Engineer: The target is a very short patch repair endonuclease from Eubacteriales: MRYRKNYKKLPGTPDIAITKYRIAIFCDSEFFHGYNWEIKKQKLGHNREYWIKKIERNMARDRENNFKLIAMDWIPMHFWGQEIQKHTGECVQAVEDLIFELQMSQFDVMISGTRDYIEDIKL

The starting nanobody, numbered sequentially along its chain, is: QVQLQESGGGLVQAGGSLRLSCVASGRISSSDLMVWFRQAPGKERKFVAAIQDGDTLYAESVKGRFTISRDNAKNTVHLQMNSLKPEDTAVYYCHSILRGPPSSYWGKGTQVTVSS

In silico complex, binder last:
Amino acid sequence: MRYRKNYKKLPGTPDIAITKYRIAIFCDSEFFHGYNWEIKKQKLGHNREYWIKKIERNMARDRENNFKLIAMDWIPMHFWGQEIQKHTGECVQAVEDLIFELQMSQFDVMISGTRDYIEDIKL
Amino acid sequence: QVQLQESGGGLVQAGGSLRLSCVASGRISSSDLMVWFRQAPGKERKFVAAIQDGDTLYAESVKGRFTISRDNAKNTVHLQMNSLKPEDTAVYYCHSILRGPPSSYWGKGTQVTVSS
Repeated sequence: MRYRKNYKKLPGTPDIAITKYRIAIFCDSEFFHGYNWEIKKQKLGHNREYWIKKIERNMARDRENNFKLIAMDWIPMHFWGQEIQKHTGECVQAVEDLIFELQMSQFDVMISGTRDYIEDIKL
Repeated sequence: QVQLQESGGGLVQAGGSLRLSCVASGRISSSDLMVWFRQAPGKERKFVAAIQDGDTLYAESVKGRFTISRDNAKNTVHLQMNSLKPEDTAVYYCHSILRGPPSSYWGKGTQVTVSS
């Protein structure tokens, strides 16, 4: 499977870009991207206002980048850093499952187009 | 695993309206990215509308005619389609993008056919 690392040509510079299927993969740090944010926001201590502003800005930037990618017909996938480290096989499976769905979509289009052509000839 | 089911498609005259629904079997949150795509016969799947945390985005071809909305209490995303045109004819797919595995789900699609 061909891919690009730290692909700067795409919004948000995904950690992995699978160009054939237009899949953009992000490895998100739990602290900087707001894992469990409502609870962690309440527990922030020193420099609370600064960290709230910084983390919420990052979360907003993540949403902006998701929208930019979707508008380019790219599909963003986000994994938490701990998931990648501890559940690597599940992350790989999630990427493979998406590729399979995209392949099946192309197959359905081919079958539908072929059927219509045959029916037009015989009708 | 989360499963998505689209409904509300059908045959409609040009200028008419349809409301599509996408119901998730598992809980979805306002922070999850939900997208409608469509695929016309013989063409690649194309973006229609997206919603995340109340922010929305629309393809230029549907802006002003389509409205995406989310009802988190019902685990449902809607696409209100007004002023339908024959070029809106396609299979419409709901797609959810979550953080973590599994991180992406697709529905089976619902057919929308707009007659001239």

Analyst: All structures and outcomes here come from computed predictions, not from measurements.

Engineer: The binder's CDR3 residue Arg99 forms salt bridges with target Asp28 and Asp62 and rests on His78 and Trp80. Is R99L predicted to be enhancing, neutral or detrimental for affinity?

Analyst: Neutral, so the starting design remains the baseline. Leucine only grazes target Trp80, and binder Gly100 loses its backbone hydrogen bond to target His78. These contacts seem dispensable here.

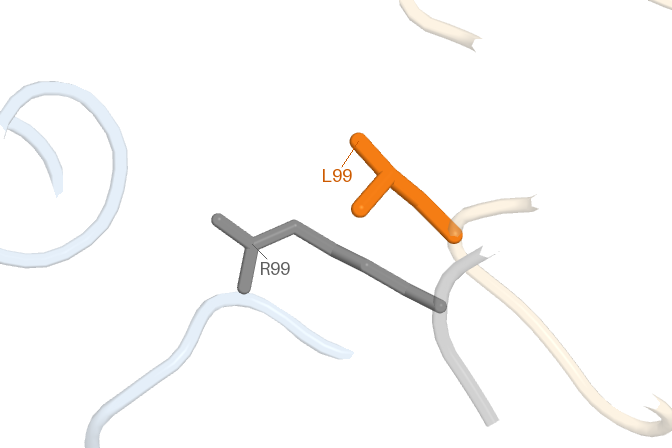
R99L, with the old binder overlaid on the new pose and no target residue near enough to draw; close-ups show old side chains gray, new ones orange and target residues blue. In every panel, a dashed line is a polar contact in that particular model; some don't hold up in repeat predictions, and the text doesn't count them.

Engineer: R99Q replaces the same salt-bridging arginine. Would you keep it or drop it?

Analyst: Either way; predicted binding doesn't shift, and the baseline stays. Glutamine lies against target His78 and Trp80 without salt bridges, again suggesting that the charge adds little.

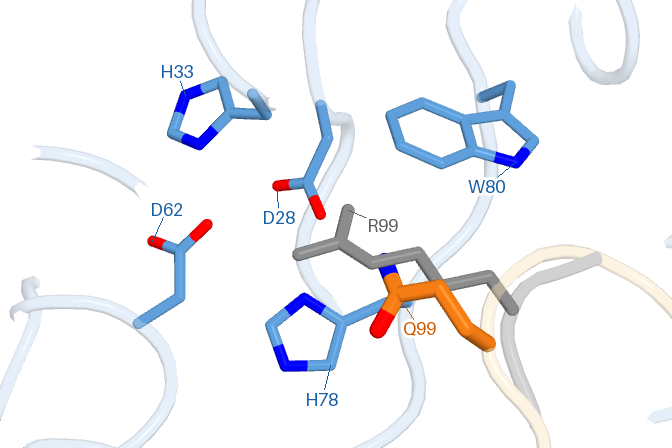
R99Q with target Asp28, Asp62, His78 and Trp80.

Engineer: In the binder's CDR2, Asp53 pairs with target Arg63, and Leu57 touches target Phe67. Do D53L and L57H, together with R99Y, reduce binding?

Analyst: No, predicted binding holds, and none is carried forward. Leu53 still meets target Arg63, His57 meets Phe67, and Tyr99 hydrogen-bonds to Asp28 and His78 while touching Trp80. These contacts may simply substitute for the old ones.

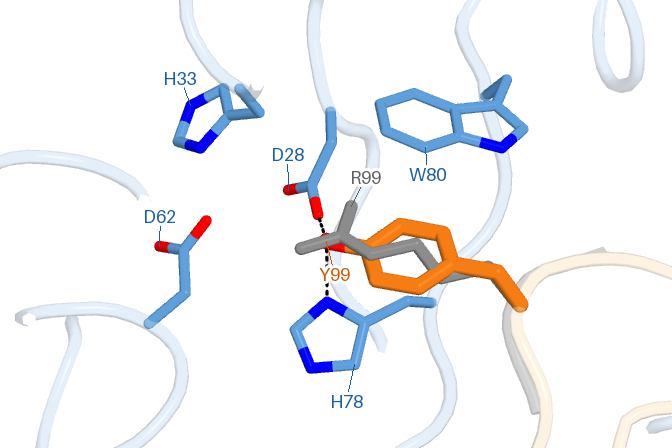
R99Y with target Asp28, Asp62, His78 and Trp80.

Engineer: In CDR3, Pro102 brushes target Ala94 and Ser103 sits against target Phe79. How does a candidate with P102A and S103A compare with the baseline?

Analyst: It matches closely in predicted affinity, so the baseline stands. Neither alanine holds a steady target contact, which suggests the original side chains contribute little.

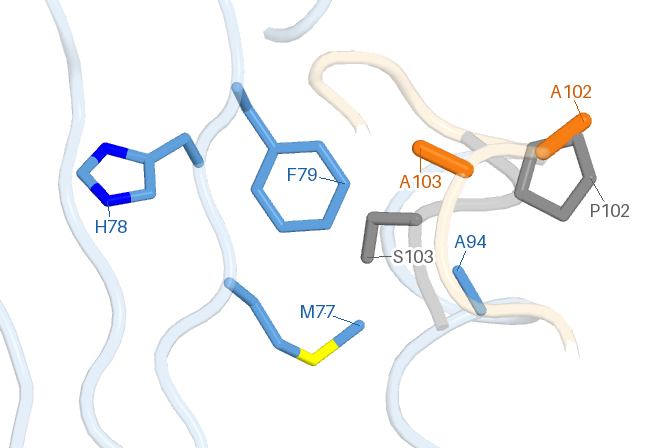
P102A and S103A with target Met77, His78, Phe79 and Ala94.

Engineer: Val35 in CDR1 contacts target Ile70, and Leu57 contacts target Phe67. How would you classify V35P with L57Y?

Analyst: Enhancing, by prediction, and this becomes the baseline. Pro35 keeps target Ile70, while Tyr57 spans Phe67 and Ala71. A broad ring plausibly covers more of this hydrophobic helix face, though the two edits can't be credited separately.

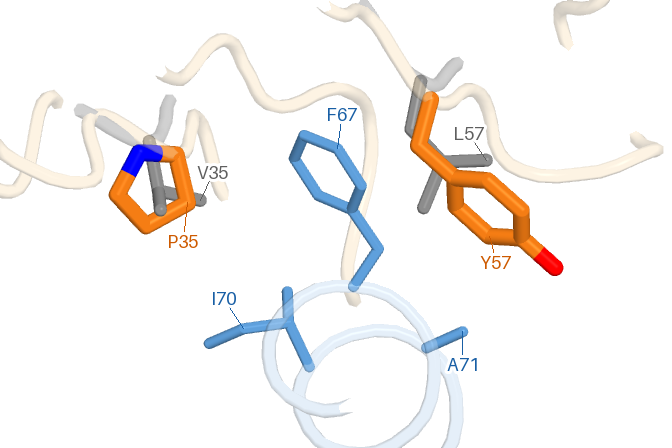
V35P and L57Y with target Phe67, Ile70 and Ala71.

Engineer: D53M replaces a partner of target Arg63, and Y57T replaces the ring on target Phe67 and Ala71. Keep or drop?

Analyst: Either way; modelled binding is level, and the baseline stays. Met53 lies along target Arg63, and Thr57 reaches only Phe67. Both CDR2 salt bridges to Arg63 disappear, but the framework gains polar contacts, including a salt bridge with target Arg22, which may compensate.

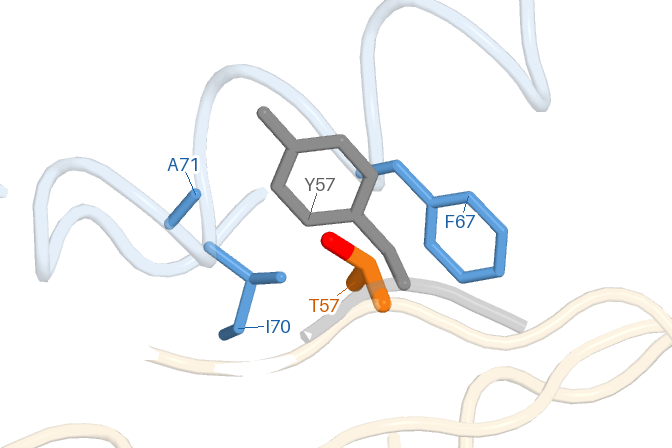
Y57T with target Phe67, Ile70 and Ala71.

Engineer: Binder Leu33 in CDR1 touches target Asn66, Phe67, Ile70 and Pro76. Pro102 has no steady partner, and Ser104 hydrogen-bonds to target Glu101. Do L33V, P102G and S104Q reduce binding?

Analyst: No, they increase predicted binding, and all three enter the baseline. Val33 gives up only target Pro76, Gly102 skims Met77, and Gln104 settles against Ile75 and Leu98. Glycine's flexibility might help the longer glutamine reach that hydrophobic patch, but no edit is isolated.

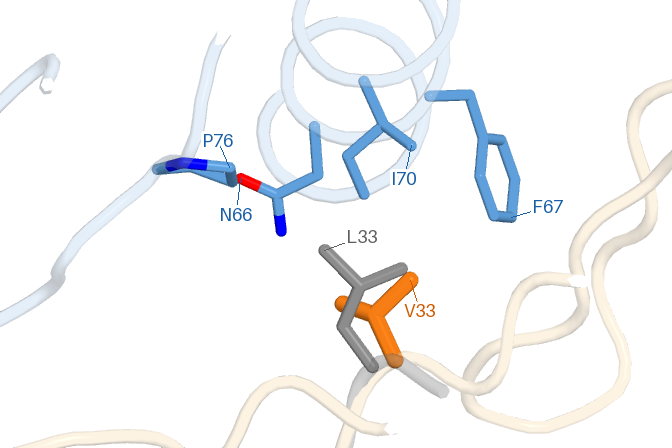
L33V with target Asn66, Phe67, Ile70 and Pro76.

Engineer: Binder Arg99 now pairs with target Asp28 and leans on His78 and Trp80. How does R99V compare?

Analyst: It comes out about equal in predicted affinity and isn't adopted. Valine touches target His78 and bonds to it backbone to backbone. That bond needs no particular side chain, which may help explain the tolerance.

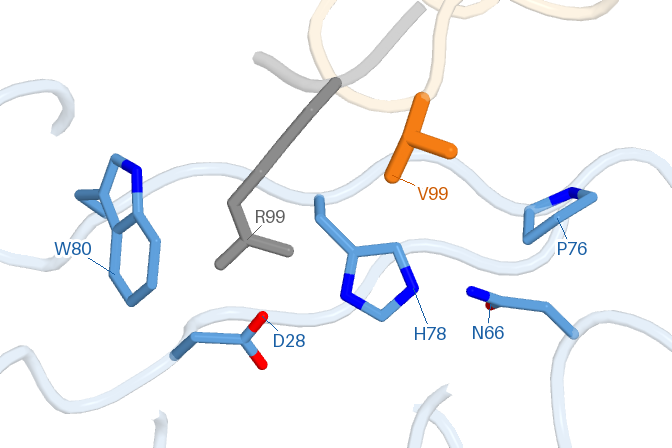
R99V with target Asp28, Asn66, Pro76, His78 and Trp80.

Engineer: Binder Asp53 and Asp55 both form salt bridges with target Arg63, and Asp55 also touches Phe67. Are D53A and D55S together enhancing, neutral or detrimental?

Analyst: Strongly detrimental to predicted affinity, so both are discarded. Ala53 still touches target Arg63, but Ser55 retains only Phe67. The D53M candidate tolerates losing both bridges, so the cost may lie in stripping both charge and bulk from around the arginine.

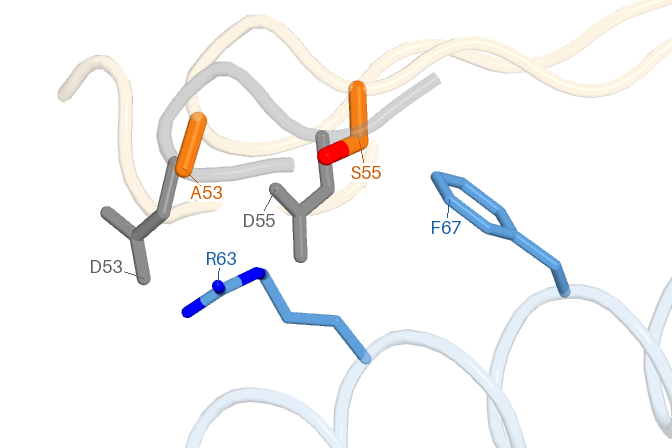
D53A and D55S with target Arg63 and Phe67.

Engineer: D53Y alone replaces one of those aspartates on target Arg63. Keep or drop?

Analyst: Drop it; predicted binding suffers. Tyrosine contacts target Arg63 but can't form a salt bridge. Since leucine and methionine pass here alongside other edits, a rigid ring may be a poorer substitute for the acid than a flexible chain.

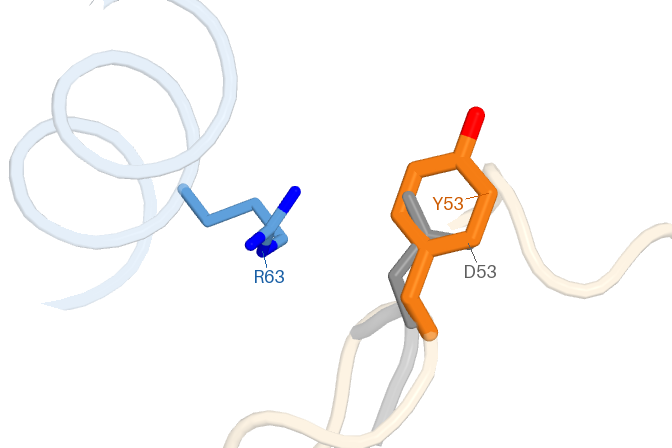
D53Y with target Arg63.

Engineer: Binder Ser103 has no steady target contact in this baseline. Does S103K reduce binding?

Analyst: No, it raises predicted binding and becomes the baseline. Lysine lies against target Glu101 and forms a salt bridge with it, so its length and positive charge probably put an idle position to work. Binder Tyr57 also gains target Lys68, and Arg99 gains a backbone bond to target His78.

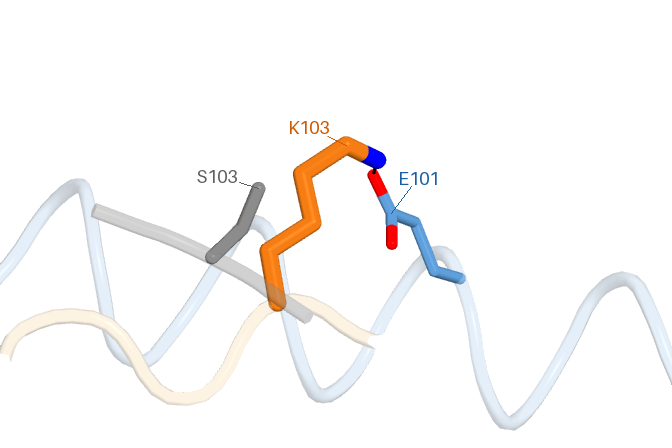
S103K with target Glu101.

Engineer: Binder Tyr57 now covers target Phe67 and Lys68. How does Y57D compare with the baseline?

Analyst: It falls far short in predicted affinity and is rejected. Aspartate touches only target Phe67, and binder Lys103 loses its salt bridge. Leucine, histidine and threonine are tolerated here, so the likely problem is a charged group against a hydrophobic surface, more than the missing ring.

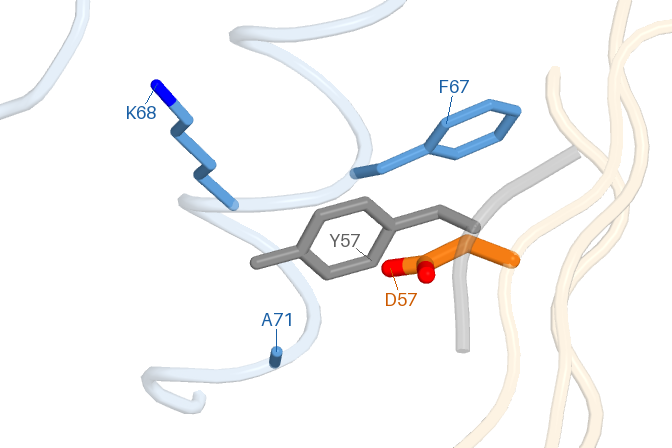
Y57D with target Phe67, Lys68 and Ala71.

Engineer: Binder Asp55, Arg99 and Lys103 pair with target Arg63, Asp28 and Glu101, respectively. How would you classify D55S, R99I and K103R together?

Analyst: Neutral in the predictions, leaving the baseline unchanged. Ser55 hydrogen-bonds to target Arg63, Ile99 rests on His78 and Trp80, and Arg103 moves to a salt bridge with Asp97. Serine may be acceptable this time because binder Asp53 remains, and position 103 still finds an acid.

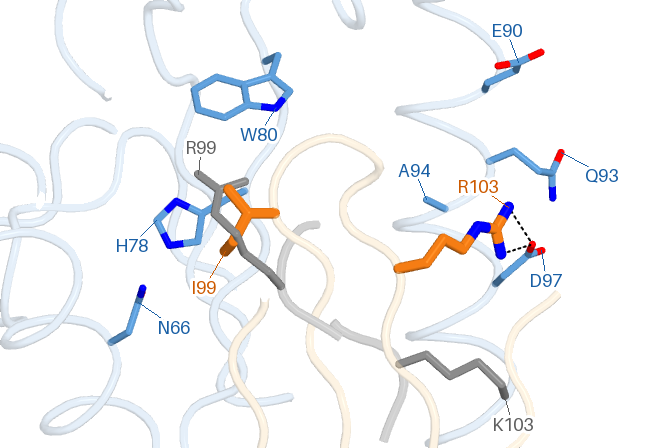
R99I and K103R with target Asn66, His78, Trp80, Ala94 and Asp97.

Engineer: Binder Asp55 pairs with target Arg63 and touches Phe67, while Gly102 only skims target Ile75, Pro76, Met77 and Leu98. Keep or drop D55Y with G102I?

Analyst: Drop it; binding is predicted to weaken. Tyr55 touches target Arg63 and Phe67 without the salt bridge, and Ile102 just reaches Ala94. The pose shifts, and binder Asp53 no longer rests on target Arg63. Added bulk at either site could be responsible.

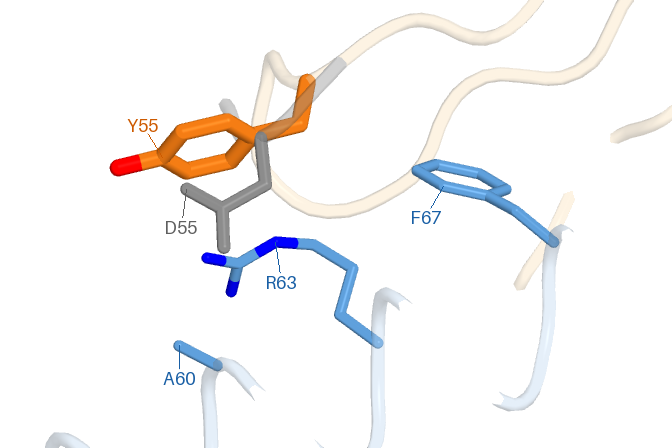
D55Y with target Ala60, Arg63 and Phe67.

Engineer: Binder Arg99 and Gly100 both make backbone bonds to target His78, and Arg99 also contacts Asp28 and Trp80. Do R99N and G100W reduce binding?

Analyst: Yes, they lower predicted binding, so neither is kept. Asn99 scarcely meets the target, while Trp100 hydrogen-bonds to target His78's backbone and covers His78, Phe79 and Trp80. Binder Lys103 loses its salt bridge. The loop may sit less well, but the contacts don't settle the cause.

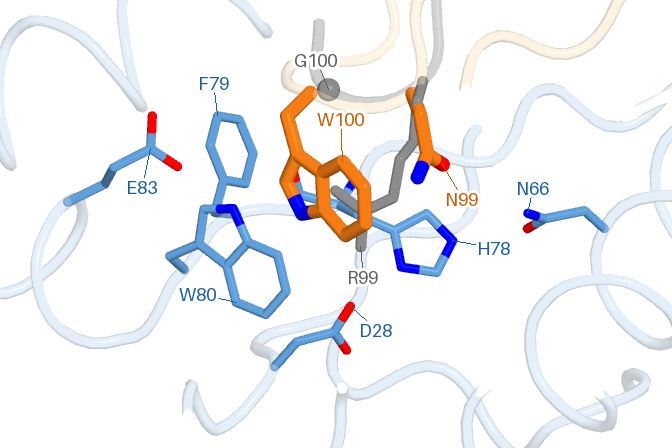
R99N and G100W with target Asp28, Asn66, His78, Phe79 and Trp80.

Engineer: Binder Pro35 touches target Ile70, and Gly100 bonds to target His78's backbone. How does the candidate with P35V and G100R compare?

Analyst: It closely matches the baseline's predicted affinity and isn't adopted. Val35 keeps target Ile70, so either small nonpolar residue seems to serve. Arg100 finds no steady partner and binder Lys103's bridge goes, yet no cost appears, which the contacts don't explain.

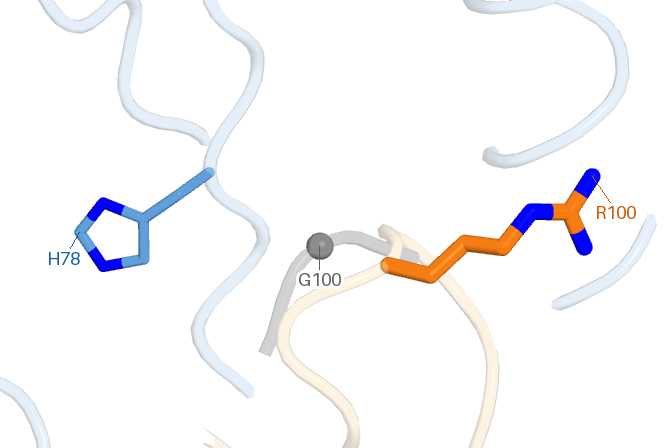
G100R with target His78.

Engineer: Which design is best overall?

Analyst: The S103K baseline, which also carries L33V, V35P, L57Y, P102G and S104Q. It is predicted to bind far better than the start, with a confidently modelled interface.

Its sequence is: QVQLQESGGGLVQAGGSLRLSCVASGRISSSDVMPWFRQAPGKERKFVAAIQDGDTYYAESVKGRFTISRDNAKNTVHLQMNSLKPEDTAVYYCHSILRGPGKQYWGKGTQVTVSS

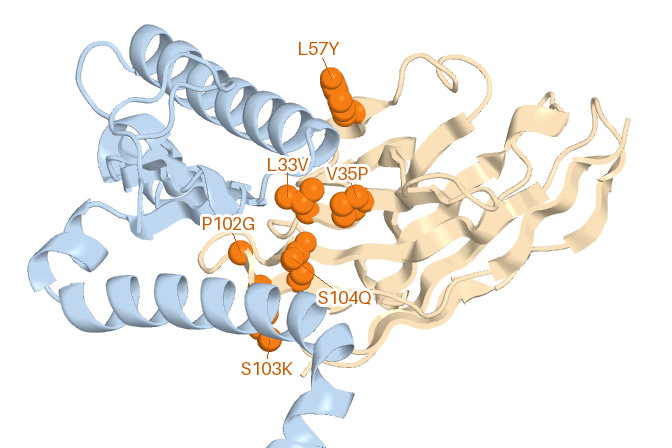
The final complex, with the target pale blue, the binder pale orange and side chains that differ from the start as orange spheres.

Engineer: What does this target want from a binder?

Analyst: The predictions favor nonpolar cover for the target helix bearing Phe67 and Ile70. Binder Val33, Pro35, Phe37, Phe47, Ala50 and Ile97 supply it, along with an uncharged residue at 57, tyrosine in the best design. Beside that patch, they favor aspartates at binder positions 53 and 55, next to target Arg63.

In CDR3, they favor a long, positive side chain at 103 that reaches target Glu101 or Asp97. Gly102 and Gln104, the latter against target Ile75, look useful, though only as part of a group. Binder positions 99 and 100 hold target His78 through their backbones, and 99 accepts many side chains.

The changes predicted to weaken binding, and so to avoid, are aspartate at 57, tyrosine at 53, shrinking both CDR2 aspartates at once, and the pairings of Tyr55 with Ile102 and Asn99 with Trp100.